Designing a minibinder against a Burkholderiaceae surface-adhesin protein

The target is the surface-adhesin protein E-like domain-containing protein from Burkholderiaceae bacterium.

Target sequence: MDLREVNVFVLSNYVFQTSSGEKSVLVRQRLDCNRGRYKILAFKSFSKTNAKGNMIISNGVSKGWLYIAPRTPDSILQKIVCSG

Starting binder: MSDDEGPYYLILRMRDPDGKPGMETTFIVPFPNKASAERVARTVRREFPDVEPEAVASPDDVI

Predicted complex (target, then binder):
Amino acid sequence: MDLREVNVFVLSNYVFQTSSGEKSVLVRQRLDCNRGRYKILAFKSFSKTNAKGNMIISNGVSKGWLYIAPRTPDSILQKIVCSG
Amino acid sequence: MSDDEGPYYLILRMRDPDGKPGMETTFIVPFPNKASAERVARTVRREFPDVEPEAVASPDDVI
Repeated sequence: MDLREVNVFVLSNYVFQTSSGEKSVLVRQRLDCNRGRYKILAFKSFSKTNAKGNMIISNGVSKGWLYIAPRTPDSILQKIVCSG
Repeated sequence: MSDDEGPYYLILRMRDPDGKPGMETTFIVPFPNKASAERVARTVRREFPDVEPEAVASPDDVI
């Protein structure tokens, strides 16, 4: 049925902290290799880079699939992890 | 993929996340074993020069 679904964590570091004091966000994604899409399962934001410091926001469940656009970081990820 | 009992991880650092000059993106991808993570890392180094891969036993040591 689902031949290849991959759990991936996505860490984003901001160069400048946000108005809420965030410098990084860690997102858990479920990547659907066969359909070229992903959904966000959870995210957490942090006061320092690399998911360090204080956790500012936790949870935030997205419902729905996002299709991977060409020439995006997610499209590169798909090529790397879905090719087998 | 049941040969190695601990998950291993491939860290993929994007050198130029196009639409976000104020943000850097890193993917952390679990693999069933070290050998598979390292094999993919070698492919990434060869085929995706804008991505810096690193295979690690725990993402806490990298982040």

All structures and outcomes here are computed predictions about the binding interface, not measurements.

Q: Is the L12→W/M23→W/E24→K variant predicted to bind better than the starting design, worse, or the same?

A: Far worse. Originally, binder L12 rests against target I80, M23 against target S12 and Y14, and E24 makes a backbone hydrogen bond with target N13. The variant cannot be placed reliably, so contacts cannot show which substitution is responsible.

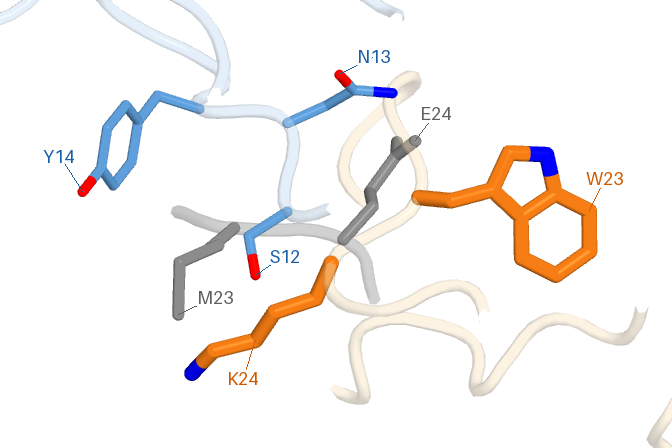
M23→W/E24→K overlaid on the earlier pose near target S12, N13 and Y14, with old side chains gray, new ones orange and target residues blue. Each close-up shows one of several predicted models, with close polar atoms joined by dashes; the text counts only contacts that most of the models share.

Q: Can G22→P/F48→H be regarded as beneficial for predicted binding?

A: No, it is inconsequential. In the binder's loops, P22 keeps glycine's backbone hydrogen bond to target V15, while the smaller H48 ring leaves target I76 but retains K79 and I80.

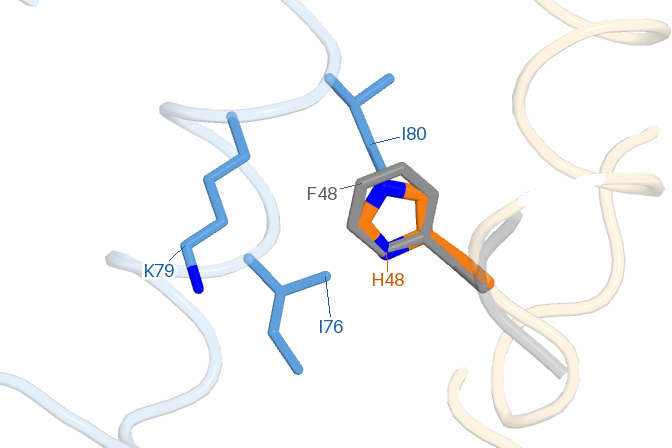
F48→H beside target I76, K79 and I80.

Q: Does M14→A/V40→I push predicted affinity up or down?

A: Down. On the binder's first strand, alanine cannot reach target I76 as M14 does, a plausible cause. Helix residue 40 only grazes target I80 either way, and binder I63 loses target L11.

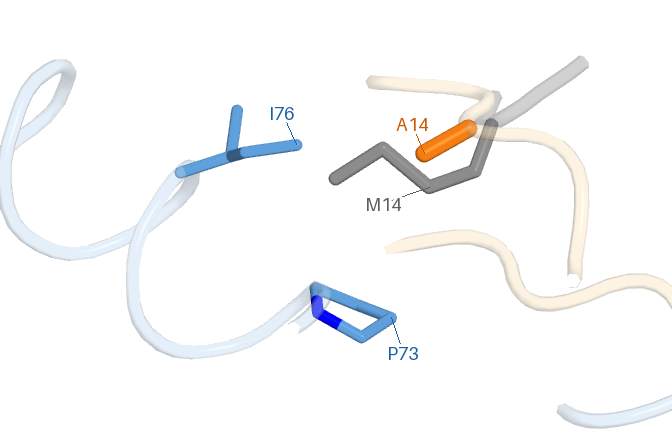
M14→A near target P73 and I76.

Q: How does G22→P/M23→A compare with the best design so far in predicted binding?

A: About the same. Binder A23 gives up methionine's contacts with target S12 and Y14, and position 22 loses its hydrogen bond to target V15. The contacts do not explain why this costs so little.

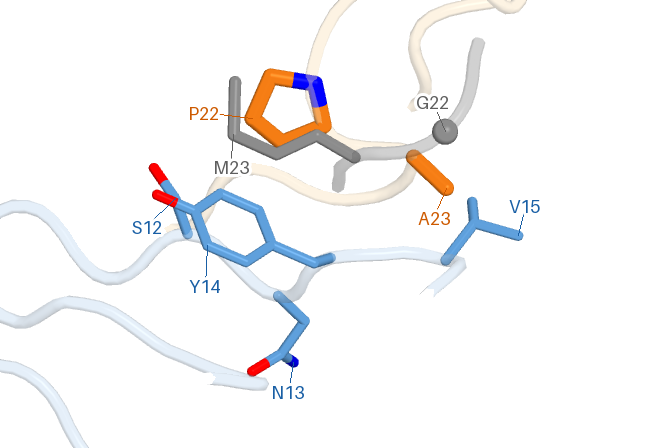
G22→P/M23→A beside target S12, N13, Y14 and V15.

Q: Is P21→A/E24→Q expected to help the binder engage the target?

A: Yes, and both substitutions are kept. Binder loop residue 21 loses a faint contact with target V15, while Q24, on the second strand, retains the backbone bond to target N13. Removing a negative charge may suit this net-positive target, but no new contact explains the gain.

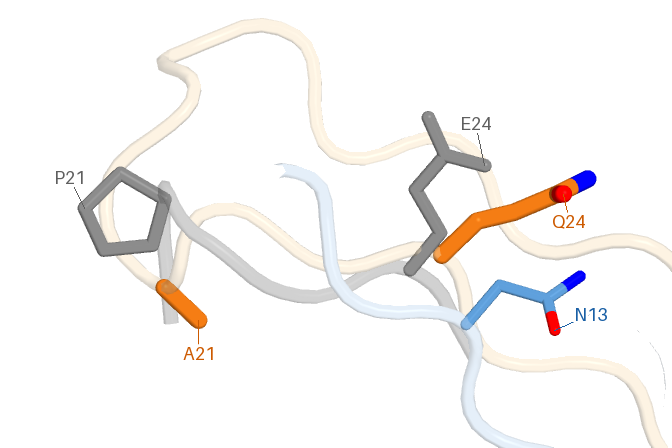
P21→A/E24→Q near target N13.

Q: Which way does F27→Y/I28→T/P30→H move predicted affinity?

A: Sharply down. On the binder's second strand, Y27 keeps phenylalanine's contacts with target V8, V10, P73 and L77 and adds a hydrogen bond to D74. H30 gains a backbone bond to target N7 and contact with F9. T28 keeps its backbone bond to target F9 but loses isoleucine's side-chain contact. Added polarity on a hydrophobic surface may outweigh the new bonds.

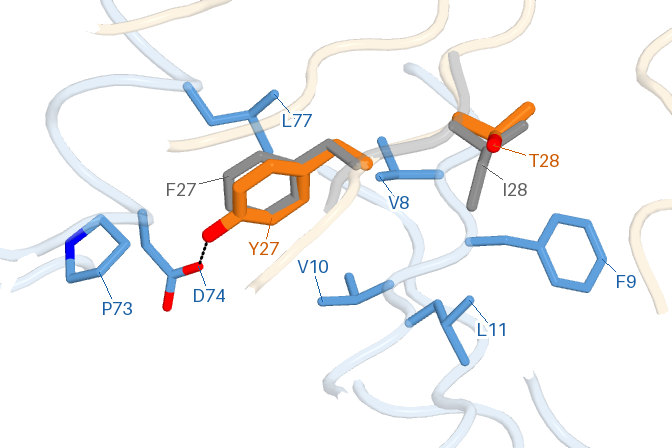
F27→Y/I28→T among target V8, F9, V10, L11, P73, D74 and L77.

Q: Is L12→F/F48→L modelled as better, worse or the same?

A: Worse. Binder F12 still meets target I80, but L48 keeps only target K79, losing I76 and I80. Binder F27 also trades target V8 for I76 and I80. Either substitution could be disturbing the fit against the target helix.

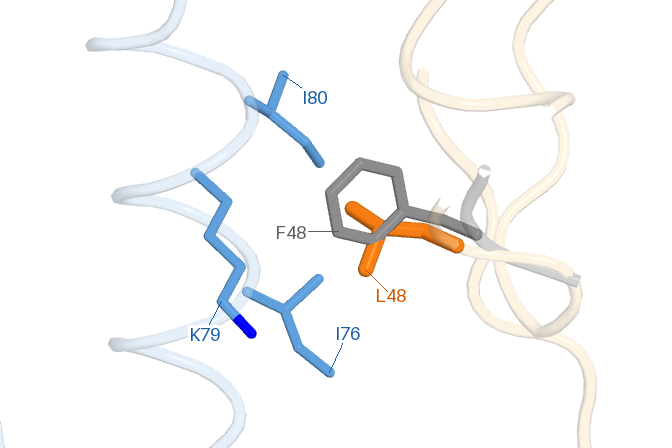
F48→L beside target I76, K79 and I80.

Q: Does M14→Q/V40→K/F48→D benefit predicted binding?

A: No, it is detrimental. Binder K40 gains hydrogen bonds to target S83 and the I80 backbone, and D48 forms a salt bridge with target K79. However, the phenylalanine's contacts with target I76 and I80 vanish, and binder Q14 only brushes I76. Polar links seem a poor exchange for covering these isoleucines.

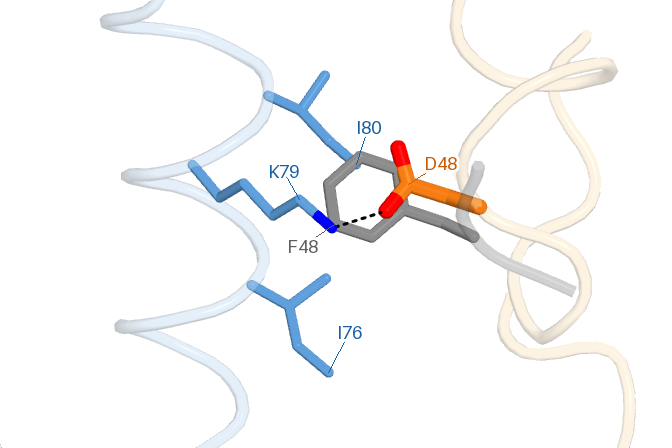
F48→D beside target I76, K79 and I80.

Q: Is G22→P/T25→V expected to raise or lower affinity?

A: Raise it, and both are carried forward. Binder P22 preserves the bond to target V15, V25 lies loosely by target V10, L11, S12 and P73 as threonine did, and binder V51 gains target I80. Since earlier G22→P variants made little difference, the likelier contributor is valine, which replaces a hydroxyl with a methyl in mostly nonpolar surroundings.

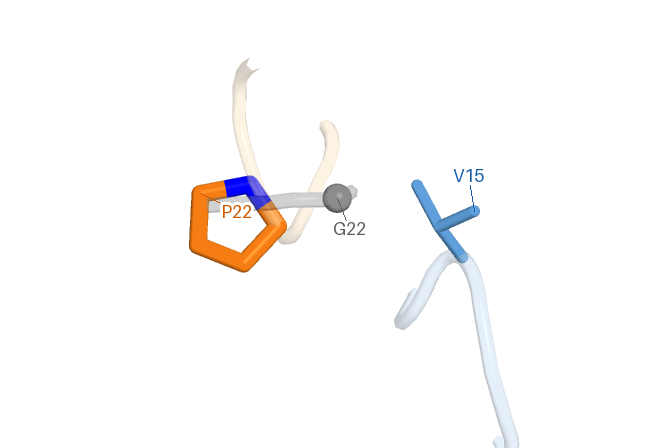
G22→P beside target V15.

Q: Is S2→P/A21→P/F48→H predicted to be better than the best design so far, worse, or the same?

A: Better, and all three stay. The restored binder P21 now lies against target Y14, F16 and T18, P22 against target V15 and F16, and binder D16 against target P73. H48 keeps target I80 but loses K79, and position 2 makes no lasting contact. Adjacent prolines may stiffen the loop in a useful shape.

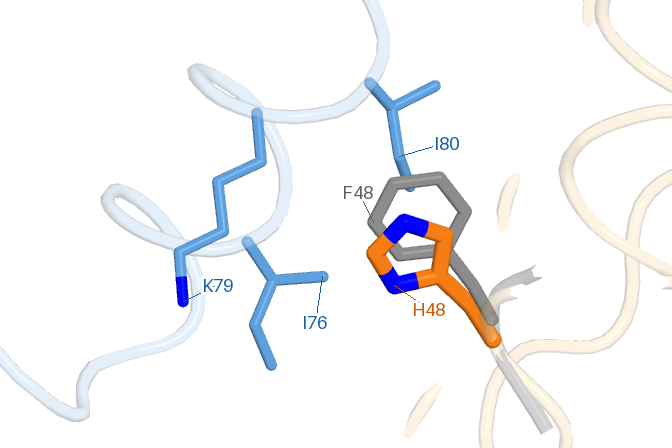
F48→H near target I76, K79 and I80.

Q: Can M14→I/M23→A be counted as helpful to predicted binding?

A: No, it is very detrimental. Binder A23 still meets target Y14, but I14 largely loses methionine's hold on target P73 and I76. Binder D16 also loses P73, and P21 loses target Y14 and F16. With A23 tolerated earlier, the shorter, branched isoleucine is the main suspect.

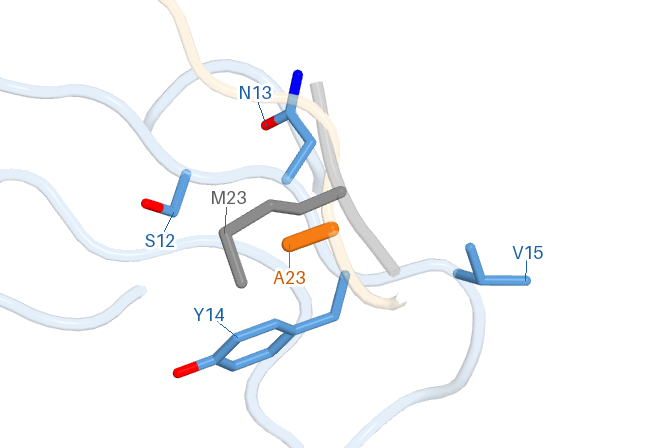
M23→A beside target S12, N13, Y14 and V15.

Q: Does M23→A/Q24→L send predicted affinity up or down?

A: Neither direction, it seems. Binder A23 maintains contact with target Y14, and L24 the backbone bond to target N13. This strengthens the case against M14→I.

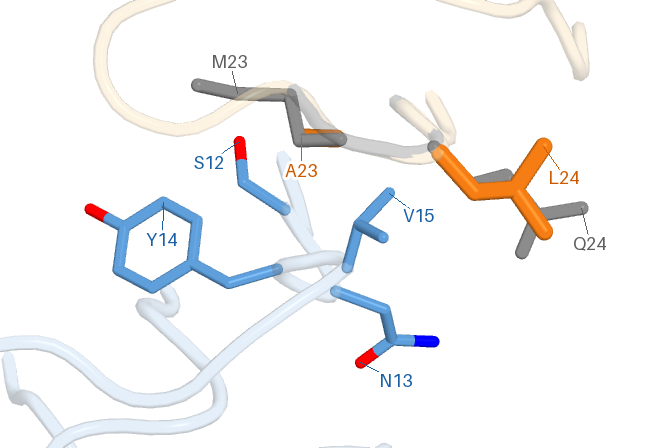
M23→A/Q24→L beside target S12, N13, Y14 and V15.

Q: Is Q24→L/D61→G modelled as a better binder, a worse one, or the same?

A: Much the same. The bond from binder position 24 to target N13 uses the backbone and survives the swap, while loop residue 61 has no regular target contact in either form.

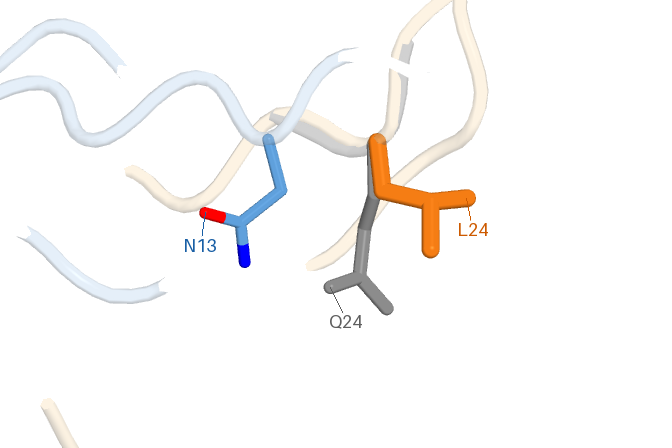
Q24→L beside target N13.

Q: Is L12→F/V25→M/I63→G beneficial for predicted engagement?

A: No, it is highly detrimental. Binder F12 adds target L77, and M25 adds target V10, but G63 abandons the terminal isoleucine's contacts with target F9 and L26. Binder F27 and P30 lose target V8 and V6, respectively. Crowding in the middle and lost hydrophobic cover at the end may both contribute.

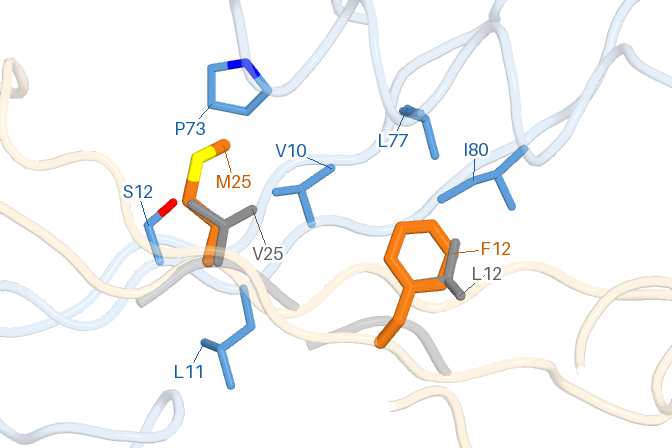
L12→F/V25→M among target V10, L11, S12, P73, L77 and I80.

Q: Which way does D4→E/Q24→L shift expected affinity?

A: Neither way, apparently. Binder position 4 stays acidic and without a lasting target contact, and L24 again preserves the backbone bond to target N13.

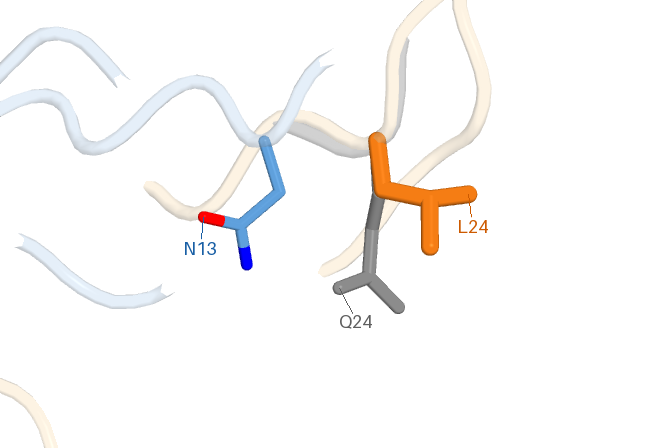
Q24→L next to target N13.

Q: How does I28→W/P30→Y compare with the best design so far in predicted binding?

A: Worse. Binder W28 keeps its bond and contact with target F9 and reaches L11, but Y30 loses proline's contact with target V6 and only skims N7. Large rings may fit this end of the strand poorly.

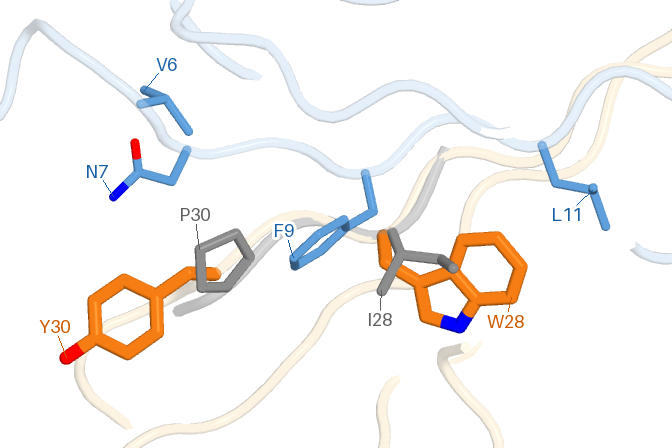
I28→W/P30→Y near target V6, N7, F9 and L11.

Q: Does D16→L/V25→R help modelled binding?

A: No, it harms it greatly. Both binder positions lose target P73, with R25 meeting V10 instead, and binder P21 loses target Y14, F16 and T18. A long, charged side chain in this mostly nonpolar spot may dislodge the loop, though L16 could share the blame.

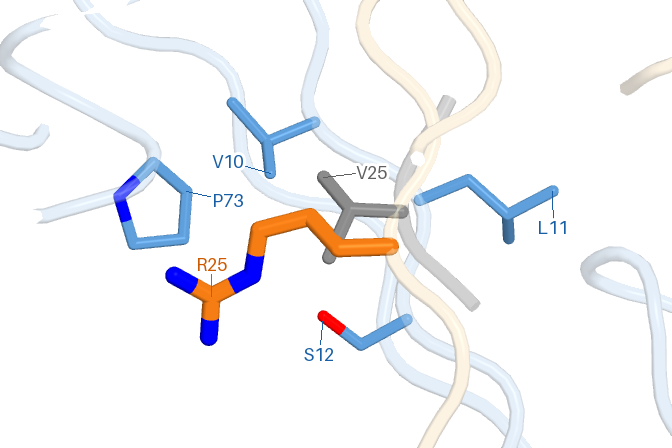
V25→R among target V10, L11, S12 and P73.

Q: Does M14→L/V40→L push predicted affinity up or down?

A: Far down. Binder L14 retains target P73 and I76, and L40 now presses against target I80 and V81. Yet binder D16 loses P73 and P21 loses target Y14 and F16, as with M14→I. Methionine's flexible, unbranched shape may help seat the loop, though added bulk at 40 could also matter.

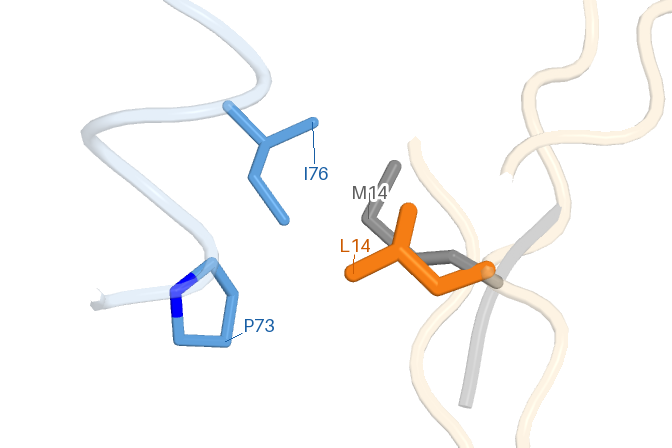
M14→L beside target P73 and I76.

Q: Is Q24→L/P59→R predicted to be better, worse or the same?

A: Better, and both are kept. Binder L24 holds the bond to target N13, while loop residue R59 reaches target F9, which proline did not. Binder D3 and D4 now meet target N7 and form salt bridges with target R30 and R28, respectively, although binder F27 loses target V8. Because earlier Q24→L variants changed little, arginine probably drives the gain, perhaps by suiting an aromatic neighbour and drawing in the acidic N-terminus.

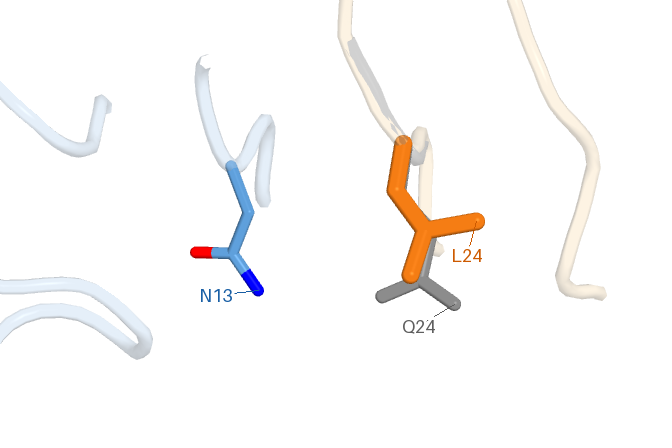
Q24→L alongside target N13.

This last variant is the best overall, with a confidently modelled interface and far better predicted binding than the start. Its net substitutions are S2→P/G22→P/E24→L/T25→V/F48→H/P59→R.

Final binder: MPDDEGPYYLILRMRDPDGKPPMLVTFIVPFPNKASAERVARTVRREHPDVEPEAVASRDDVI

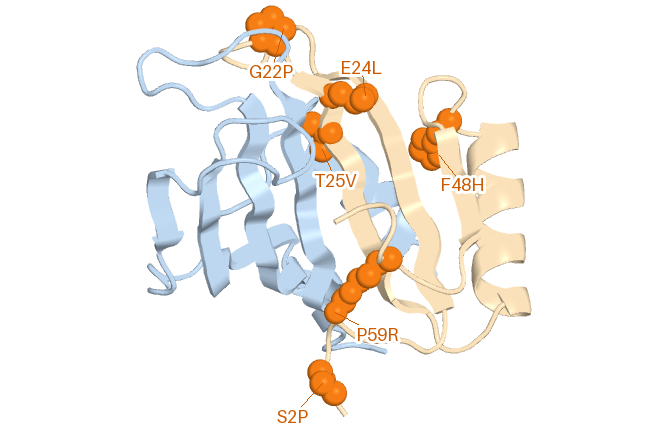
The final complex, with the target pale blue, the binder pale orange and side chains that differ from the start as orange spheres.

The predictions favor a binder strand that pairs with the target's, with backbone bonds from binder positions 22, 24, 26 and 28 to target V15, N13, L11 and F9. Side chains at 23 and 24 can vary. Against the target helix from P73 to V81, they favor hydrophobic binder residues: L12, flexible M14, compact V25, aromatic F27, V29 and V44, with a phenylalanine or histidine ring at 48. At the edges, they favor binder prolines at 21 and 22 against target Y14 to T18, I28, R59 and I63 around target F9, P30 by target V6, and acidic residues at 3 and 4 facing the target's arginines.

The predictions disfavor variants that replace binder M14, enlarge positions 12, 25, 30 or 40, remove the side chain at 63, or trade hydrophobic contact for polar bonds. These substitutions always came with others, so their individual effects remain inferences.